# Designing a nanobody against a Bacillus tetratricopeptide repeat protein

The surface this nanobody covers runs across several helices of a Bacillus tetratricopeptide repeat protein. It has tyrosines and a tryptophan in the middle, a nonpolar stretch beside them, and glutamates toward the edges. Every structure and outcome here comes from computation, and none of the binding has been tested in the lab.

The target, which may be one domain of a longer protein: GRPAKDRGGRKAETTAAAKWSEEGDYEKVKDALLEAGSKPDASSDTLKLLAYSEIRLGEYENAEKRFEAVVEKDPSDHTSLYYLAWLYAQKGELAKAEQSVERALAEKPDEEMYKALRDEIKKKTAR

The starting nanobody: DVQLVESGGGSVQAGGSLRLSCAASGRTSSIYETAWFRQAPGKEREFVVAIDFLLGFKSYADSVKGRFTISVDNAKDTVYLQMNSLKPEDTAVYYCAARRFPGSPFRDYDYWGLGTQVTVSS

Co-folded model of the target and the binder:
Amino acid sequence: GRPAKDRGGRKAETTAAAKWSEEGDYEKVKDALLEAGSKPDASSDTLKLLAYSEIRLGEYENAEKRFEAVVEKDPSDHTSLYYLAWLYAQKGELAKAEQSVERALAEKPDEEMYKALRDEIKKKTAR
Amino acid sequence: DVQLVESGGGSVQAGGSLRLSCAASGRTSSIYETAWFRQAPGKEREFVVAIDFLLGFKSYADSVKGRFTISVDNAKDTVYLQMNSLKPEDTAVYYCAARRFPGSPFRDYDYWGLGTQVTVSS
């Protein structure tokens, strides 16, 4: 079988948040990044790490806002488009969900999780 | 670091069932997806099933839909693969794999188990 085959001032806060995400302390991640992630010039890495913590904490509306900001800055960010599609589908916004997952698939056509999400959204739409 | 250990493989007659386990240890909170792959002798490794732990969302290969079910016991950091209605074509070494979110490429799994043999006789 295949065997088979992972630091500074503002950078220290982001590095600490990444470490807390690896440790599963999502409240510390949110607390560390909330101020920076709320600014208009927040980086995509900051926004995504904040959004992942918000999903883990059940704060789906906040996570959606973060991913939308990522996609506004980088419309090809397929990971954010995949999570947005799921979040839109949970709210019943199936047309937006379909558009988002199709954009994710345009970037990564063979990604099994994206294909499965598209199929689930289409099944809900056909009902 | 994360270590994955598969168990539950064995030999069974066609039509039978087995349940595979993938036990994770280490810093498992960083794992966002676990998948099962399989490899038969002389064939390329193929995708069987995956689960996204952030969303609870699951994807099954067409060849196993309706027969295989993935489930999770978060208290034990263990993923299960229930395999029903087994066919000789399911004979393979089954591998558990996991990947970290957010930075991992979806094609590249960061951690792999050593595999467990499943043999299905006619």

Numbering runs sequentially along each chain and follows no antibody scheme. Of the binder's three loops, CDR1 starts out near target E22, CDR2 lies over target Y82, Y83 and the helix bearing M113, and CDR3 reaches target E22, Y52 and E111. Each design adds mutations to the running best, initially the starting nanobody, and is compared with it.

1. What happens with R27Y in CDR1 and F57D in CDR2? The design ranks far worse and is dropped, with no reliable placement on the target. Binder R27 only grazes target K19, E22 and E23, whereas binder F57 lies against target M113, A116, L117 and E120. Aspartate would put a negative charge on that mostly nonpolar patch, near a glutamate. That makes F57D the likelier cause, though the two mutations are not tested apart.

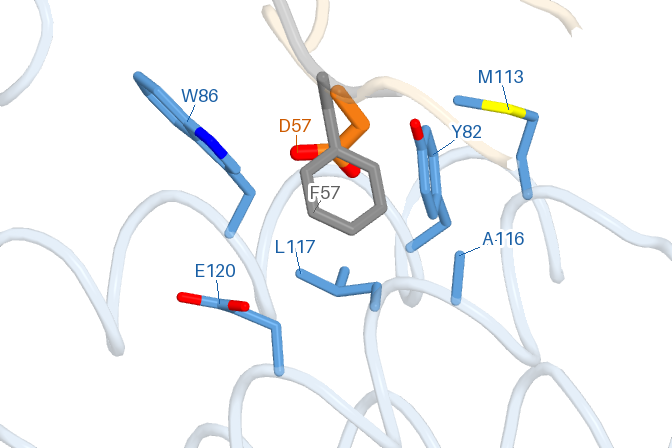
F57D laid onto the earlier pose near target M113, A116, L117 and E120, with the old side chain gray, the new one orange and target residues blue. Throughout, dashed lines are the polar contacts of just the one model drawn; a bond that most other predictions lack is treated as absent in the text.

2. How does CDR3 take R99E and F106W? The pair is predicted to be strongly deleterious, and the running best stands. Binder R99 forms a salt bridge with target E111, while binder F106 has no lasting contact. The variant has no trustworthy pose to inspect, but reversing the charge plausibly turns an attraction into a repulsion. The bulkier tryptophan could also play a part.

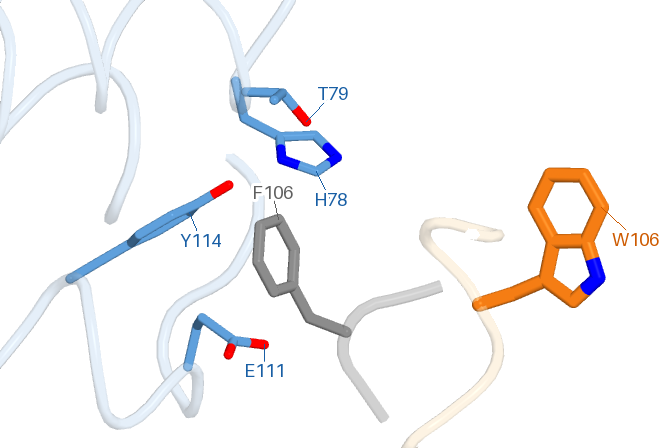
F106W laid onto the earlier pose, with target H78, T79, E111 and Y114.

3. What about L54F in CDR2 with P102E in CDR3? This design ranks about the same and is not kept. Binder L54 nestles among target Y52, I55, R56 and Y83, and phenylalanine retains only the tyrosines. Binder P102 rests on target Y52, a contact that glutamate gives up. The binder also shifts, bringing its F106 against target T79, Y82 and Y83, which may offset the losses.

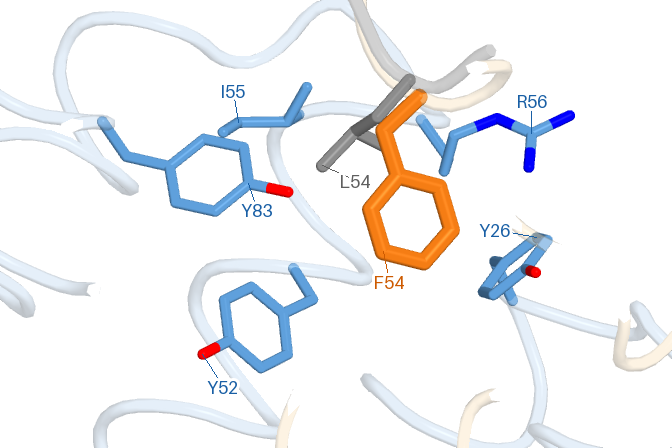
L54F beside target Y52, I55, R56 and Y83.

4. Do S30K in CDR1 and L54T in CDR2 change the picture? They are predicted to be neutral, so the running best stays. Binder S30 only brushes target E22, and the longer lysine lies against it, though without a salt bridge. Threonine at binder 54 keeps target I55 and Y83 but loses target Y52 and R56. Position 54 seems to allow uncharged side chains of different sizes, although the partner mutations may be compensating.

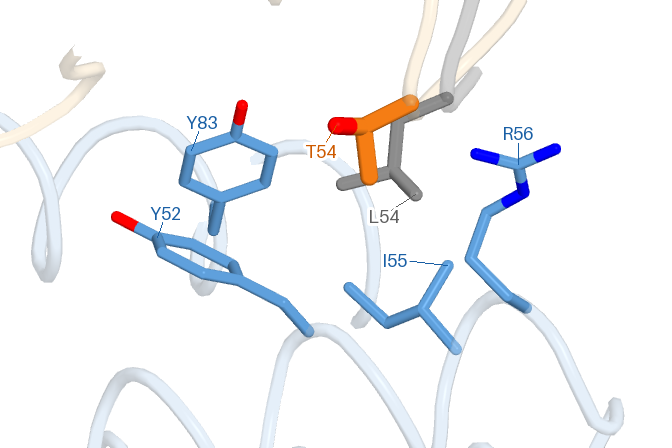
L54T with target Y52, I55, R56 and Y83.

5. Where do L55K in CDR2 and P102H in CDR3 lead? They lead to a design that ranks far worse, cannot be docked with confidence and is discarded. Binder L55 sits against the rings of target Y82, Y83 and W86, a setting that suits leucine and would make a lysine's charge costly to bury. Binder P102 has already lost its contact with target Y52 in a neutral design, so suspicion falls mainly on L55K.

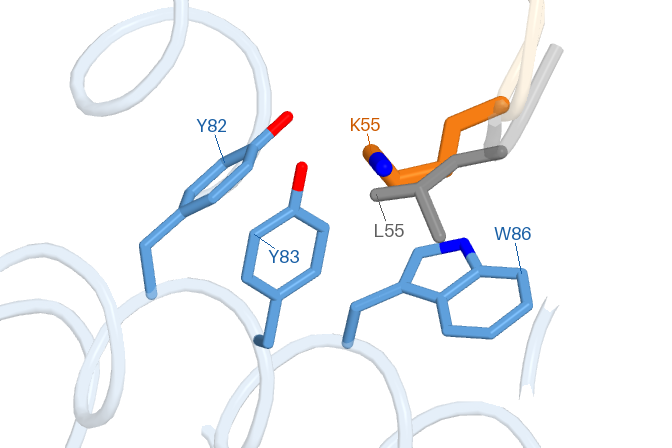
L55K next to target Y82, Y83 and W86.

6. What if neighbors in CDR2 change together, as L54K and L55P? The prediction is strongly deleterious, with no dependable pose, and neither is kept. These leucines together cover the target's aromatic center. Lysine at binder 54 would bring a positive charge near target R56, while proline at binder 55 would constrain the backbone and offer less surface to target Y82, Y83 and W86. Either could account for the result.

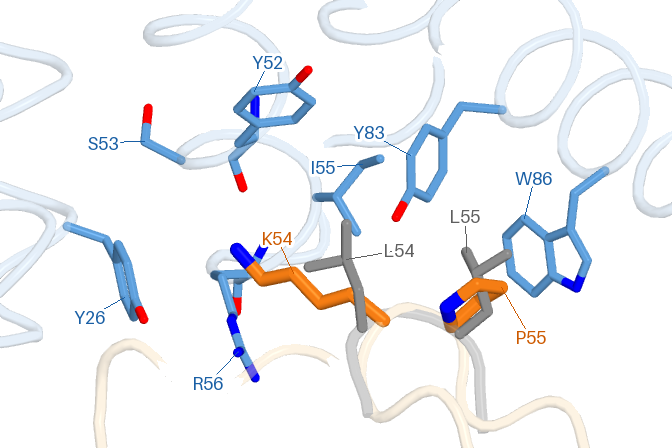
L54K and L55P laid onto the earlier pose, with target Y52, I55, R56, Y83 and W86.

7. How do K58T in CDR2 and P105N in CDR3 fare? The design ranks better and becomes the running best. Binder K58 only skims target M113 and A116, and neither the new threonine nor either residue at binder 105 holds a consistent contact. Elsewhere, binder S30 settles against target E22. Replacing a proline may let CDR3 relax, but the contacts at the mutated sites do not explain the gain.

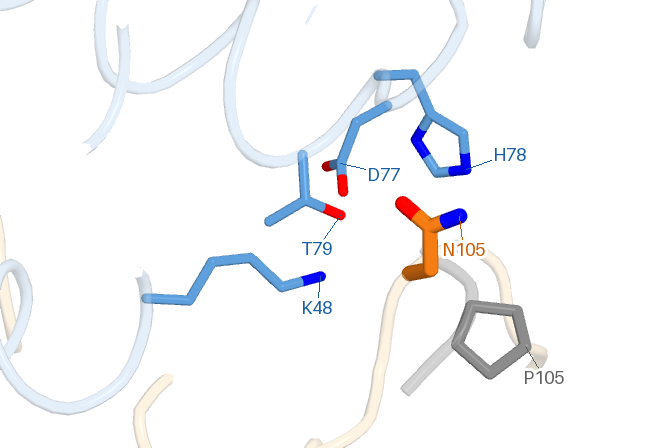
P105N with the old binder laid onto the new pose, near target K48, D77, H78 and T79.

8. What comes of R99A and F106L in CDR3? This design ranks far worse, with no convincing pose, and is set aside. Binder F106 makes only glancing contact with target T79, while binder R99 pairs with target E111. Alanine adds no repelling charge, so simply losing the arginine may be costly. However, both designs that alter position 99 so far also alter position 106, so the blame cannot be divided.

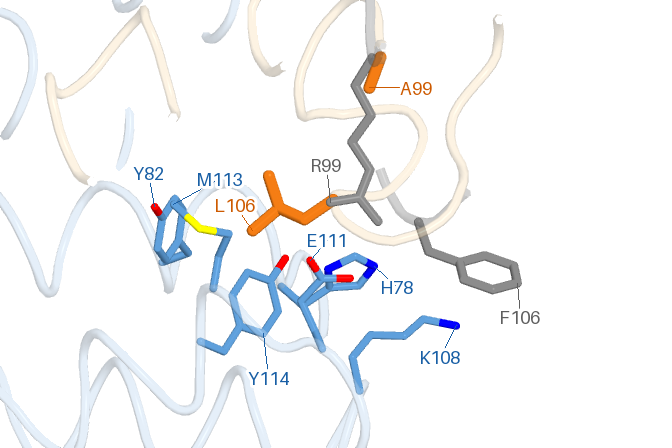
R99A and F106L laid onto the earlier pose, with target H78, Y82, E111 and M113.

9. What do S29Y and Y32I do in CDR1? Together they are predicted to be deleterious, and the running best is unchanged. Binder S29 tucks against target E22 and E23 and hydrogen bonds to their backbone, while its own backbone bonds to target Y26. Tyrosine loses all this and touches target A18 instead. Binder Y32 only grazes target Y52 and Y83, and isoleucine makes firmer contact with that Y52. The pose moves, separating binder S30 from target E22 and breaking binder R100's salt bridge to it. The tyrosine is probably too large for the serine's close fit.

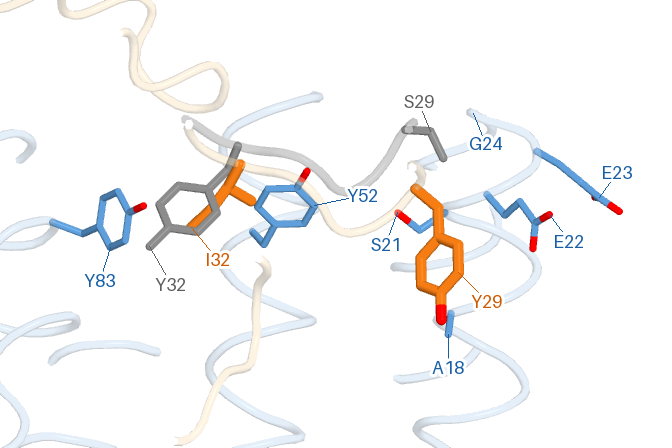
S29Y and Y32I with target A18, E22, E23, Y52 and Y83.

10. And I31V in CDR1 with L55G in CDR2? The result ranks far worse and is not carried forward, since no credible complex emerges. Binder I31 has only a marginal contact with target Y52, and valine is a small change. Glycine removes the whole side chain that meets target Y82, Y83 and W86. Lysine, proline and glycine at binder 55 all appear in designs that rank far worse, suggesting a need for nonpolar bulk, though each comes with another mutation.

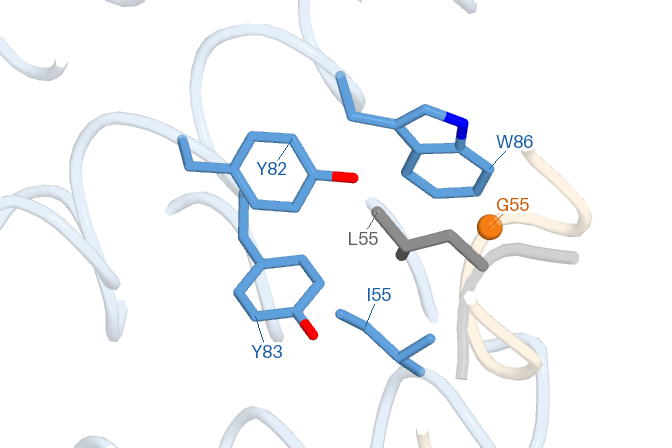
L55G beside target Y82, Y83 and W86.

11. What is the effect of F57L in CDR2 and D110G in CDR3? The pair is predicted to be beneficial and joins the running best. Leucine at binder 57 keeps target M113, A116 and L117, lets go of target E120 and picks up target Y82. Binder S59 regains a hydrogen bond to the backbone of target E112, while binder S30 leaves target E22. Binder 110 stays out of regular contact before and after. Unlike aspartate, leucine preserves the nonpolar match at position 57, but D110G could contribute indirectly.

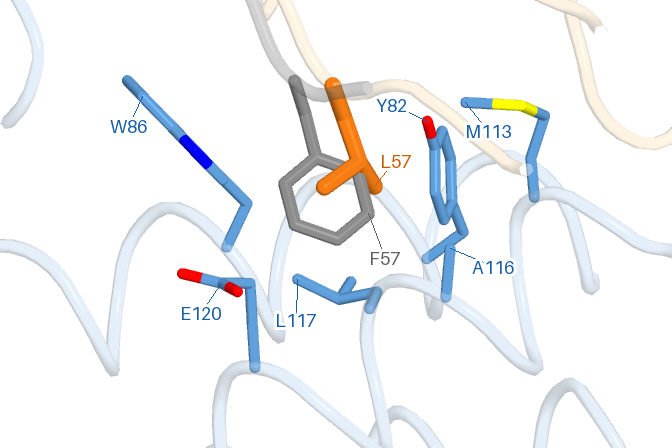
F57L with target Y82, M113, A116, L117 and E120.

12. Does exchanging aromatics, with Y32F in CDR1 and F101Y in CDR3, matter? The ranking is essentially unchanged, so neither is adopted. In the running best, binder Y32 and F101 both lean on target Y52, and their replacements do the same. One ring loses a hydroxyl and the other gains one, which suggests that these contacts rely mostly on the rings themselves.

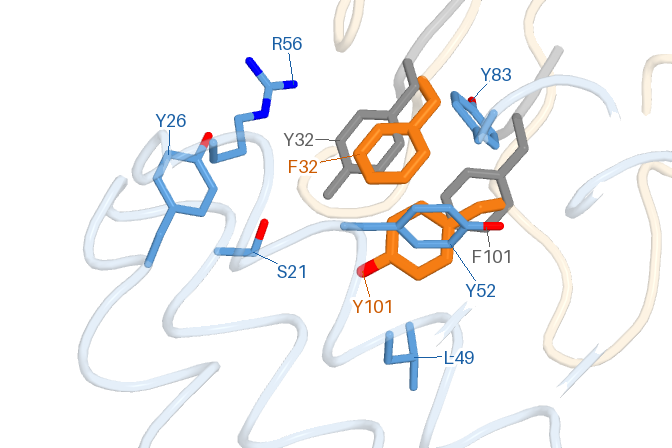
Y32F and F101Y near target L49, Y52, R56 and Y83.

13. How about Y32W in CDR1 and F53V in CDR2? These are predicted to be neutral, leaving the running best in place. Tryptophan at binder 32 meets target Y52 just as tyrosine does. Binder 53 is only just within reach of target R56, whether it is phenylalanine or valine. Both positions appear to tolerate a change in size.

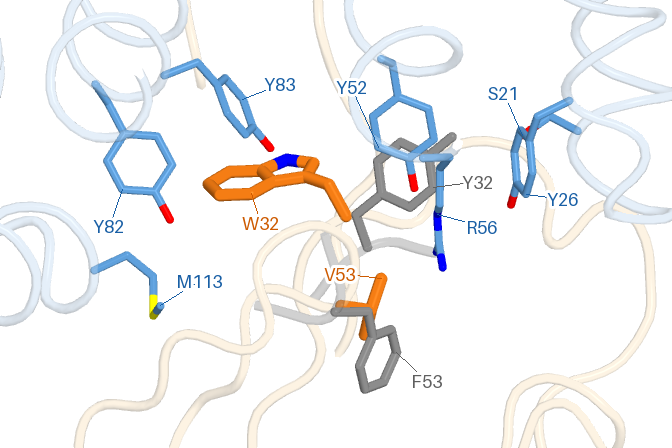
Y32W and F53V with target Y52, R56 and Y83.

14. What follows from F53L in CDR2 and R107E in CDR3? The design ranks better and takes over as the running best. Leucine at binder 53 keeps the same faint contact with target R56, and binder 107 makes no sustained contact with either charge. The contacts do not account for the improvement. Loop shape or overall charge might, but neither mutation can be credited alone.

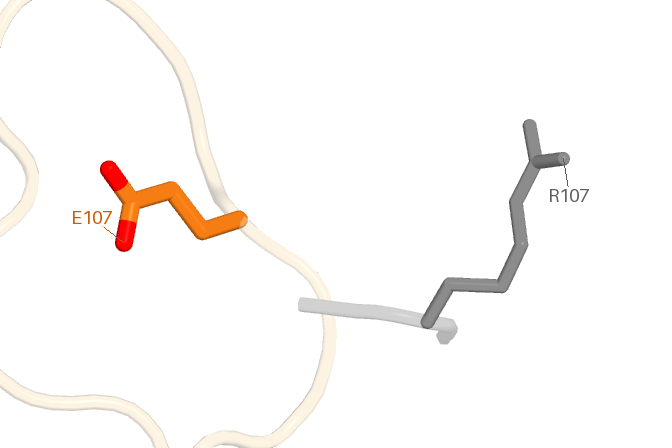
R107E with the old binder laid onto the new pose, where no target residue is close enough to be drawn.

15. How does CDR3 respond to R99Y and S104Y? The outcome is predicted to be deleterious, and both are left behind. Tyrosine at binder 99 loses the salt bridge to target E111 and finds no stable partner. Binder 104 trades a light touch on target D45 and K48 for an equally light one on target E111, and the pose shifts. Binder F106 is unchanged this time, which strengthens the inference that R99 itself matters.

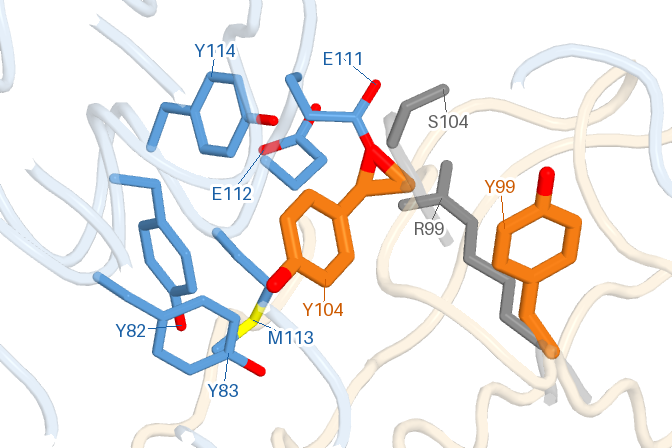
R99Y and S104Y with the old binder laid onto the new pose, near target Y82, E111, E112 and M113.

The best design overall is design 14, which carries F53L, F57L, K58T, P105N, R107E and D110G. It ranks far better than the start, and its interface is predicted with confidence.

Its sequence: DVQLVESGGGSVQAGGSLRLSCAASGRTSSIYETAWFRQAPGKEREFVVAIDLLLGLTSYADSVKGRFTISVDNAKDTVYLQMNSLKPEDTAVYYCAARRFPGSNFEDYGYWGLGTQVTVSS

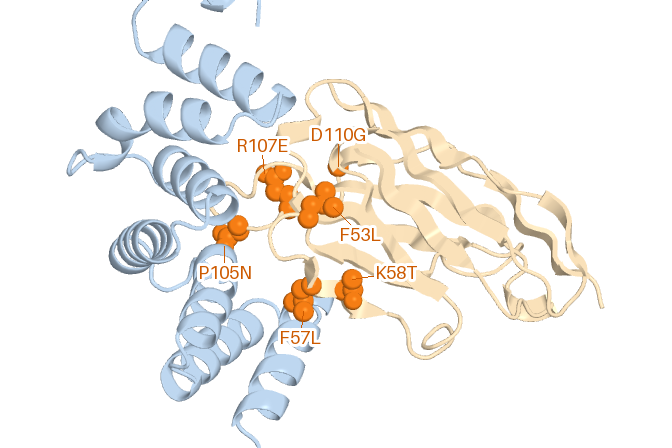
The final complex, with the target pale blue, the binder pale orange and the side chains that differ from the start as orange spheres.

So what does this target want? The predictions favor a nonpolar CDR2, with binder L55 against target Y82, Y83 and W86, and binder L57 against target Y82, M113 and L117. Binder L54 covers target Y52, I55, R56 and Y83, and seems more accommodating of other uncharged residues. Around this core, the predictions favor arginine at binder 99 for target E111 and a small hydrogen-bonding serine at binder 29 beside target E22. Any of the aromatics tried at binder 32 suits target Y52.

Other contacts in the final model are never tested by mutation: binder D52 hydrogen bonds to target Y82 and Y83, and binder S59 and framework F47 meet target E112. In CDR3, binder F101 ends up on target K48 and L49, N105 on target H78, and F106 on target T79.

The predictions disfavor charge at binder 54, 55 or 57, proline or glycine at 55, a bulky residue at 29, and the loss of R99. Since every mutation comes in a pair, each of these is an inference. The favored designs keep the central contacts and mostly alter their surroundings, where the reasons for a gain are harder to see.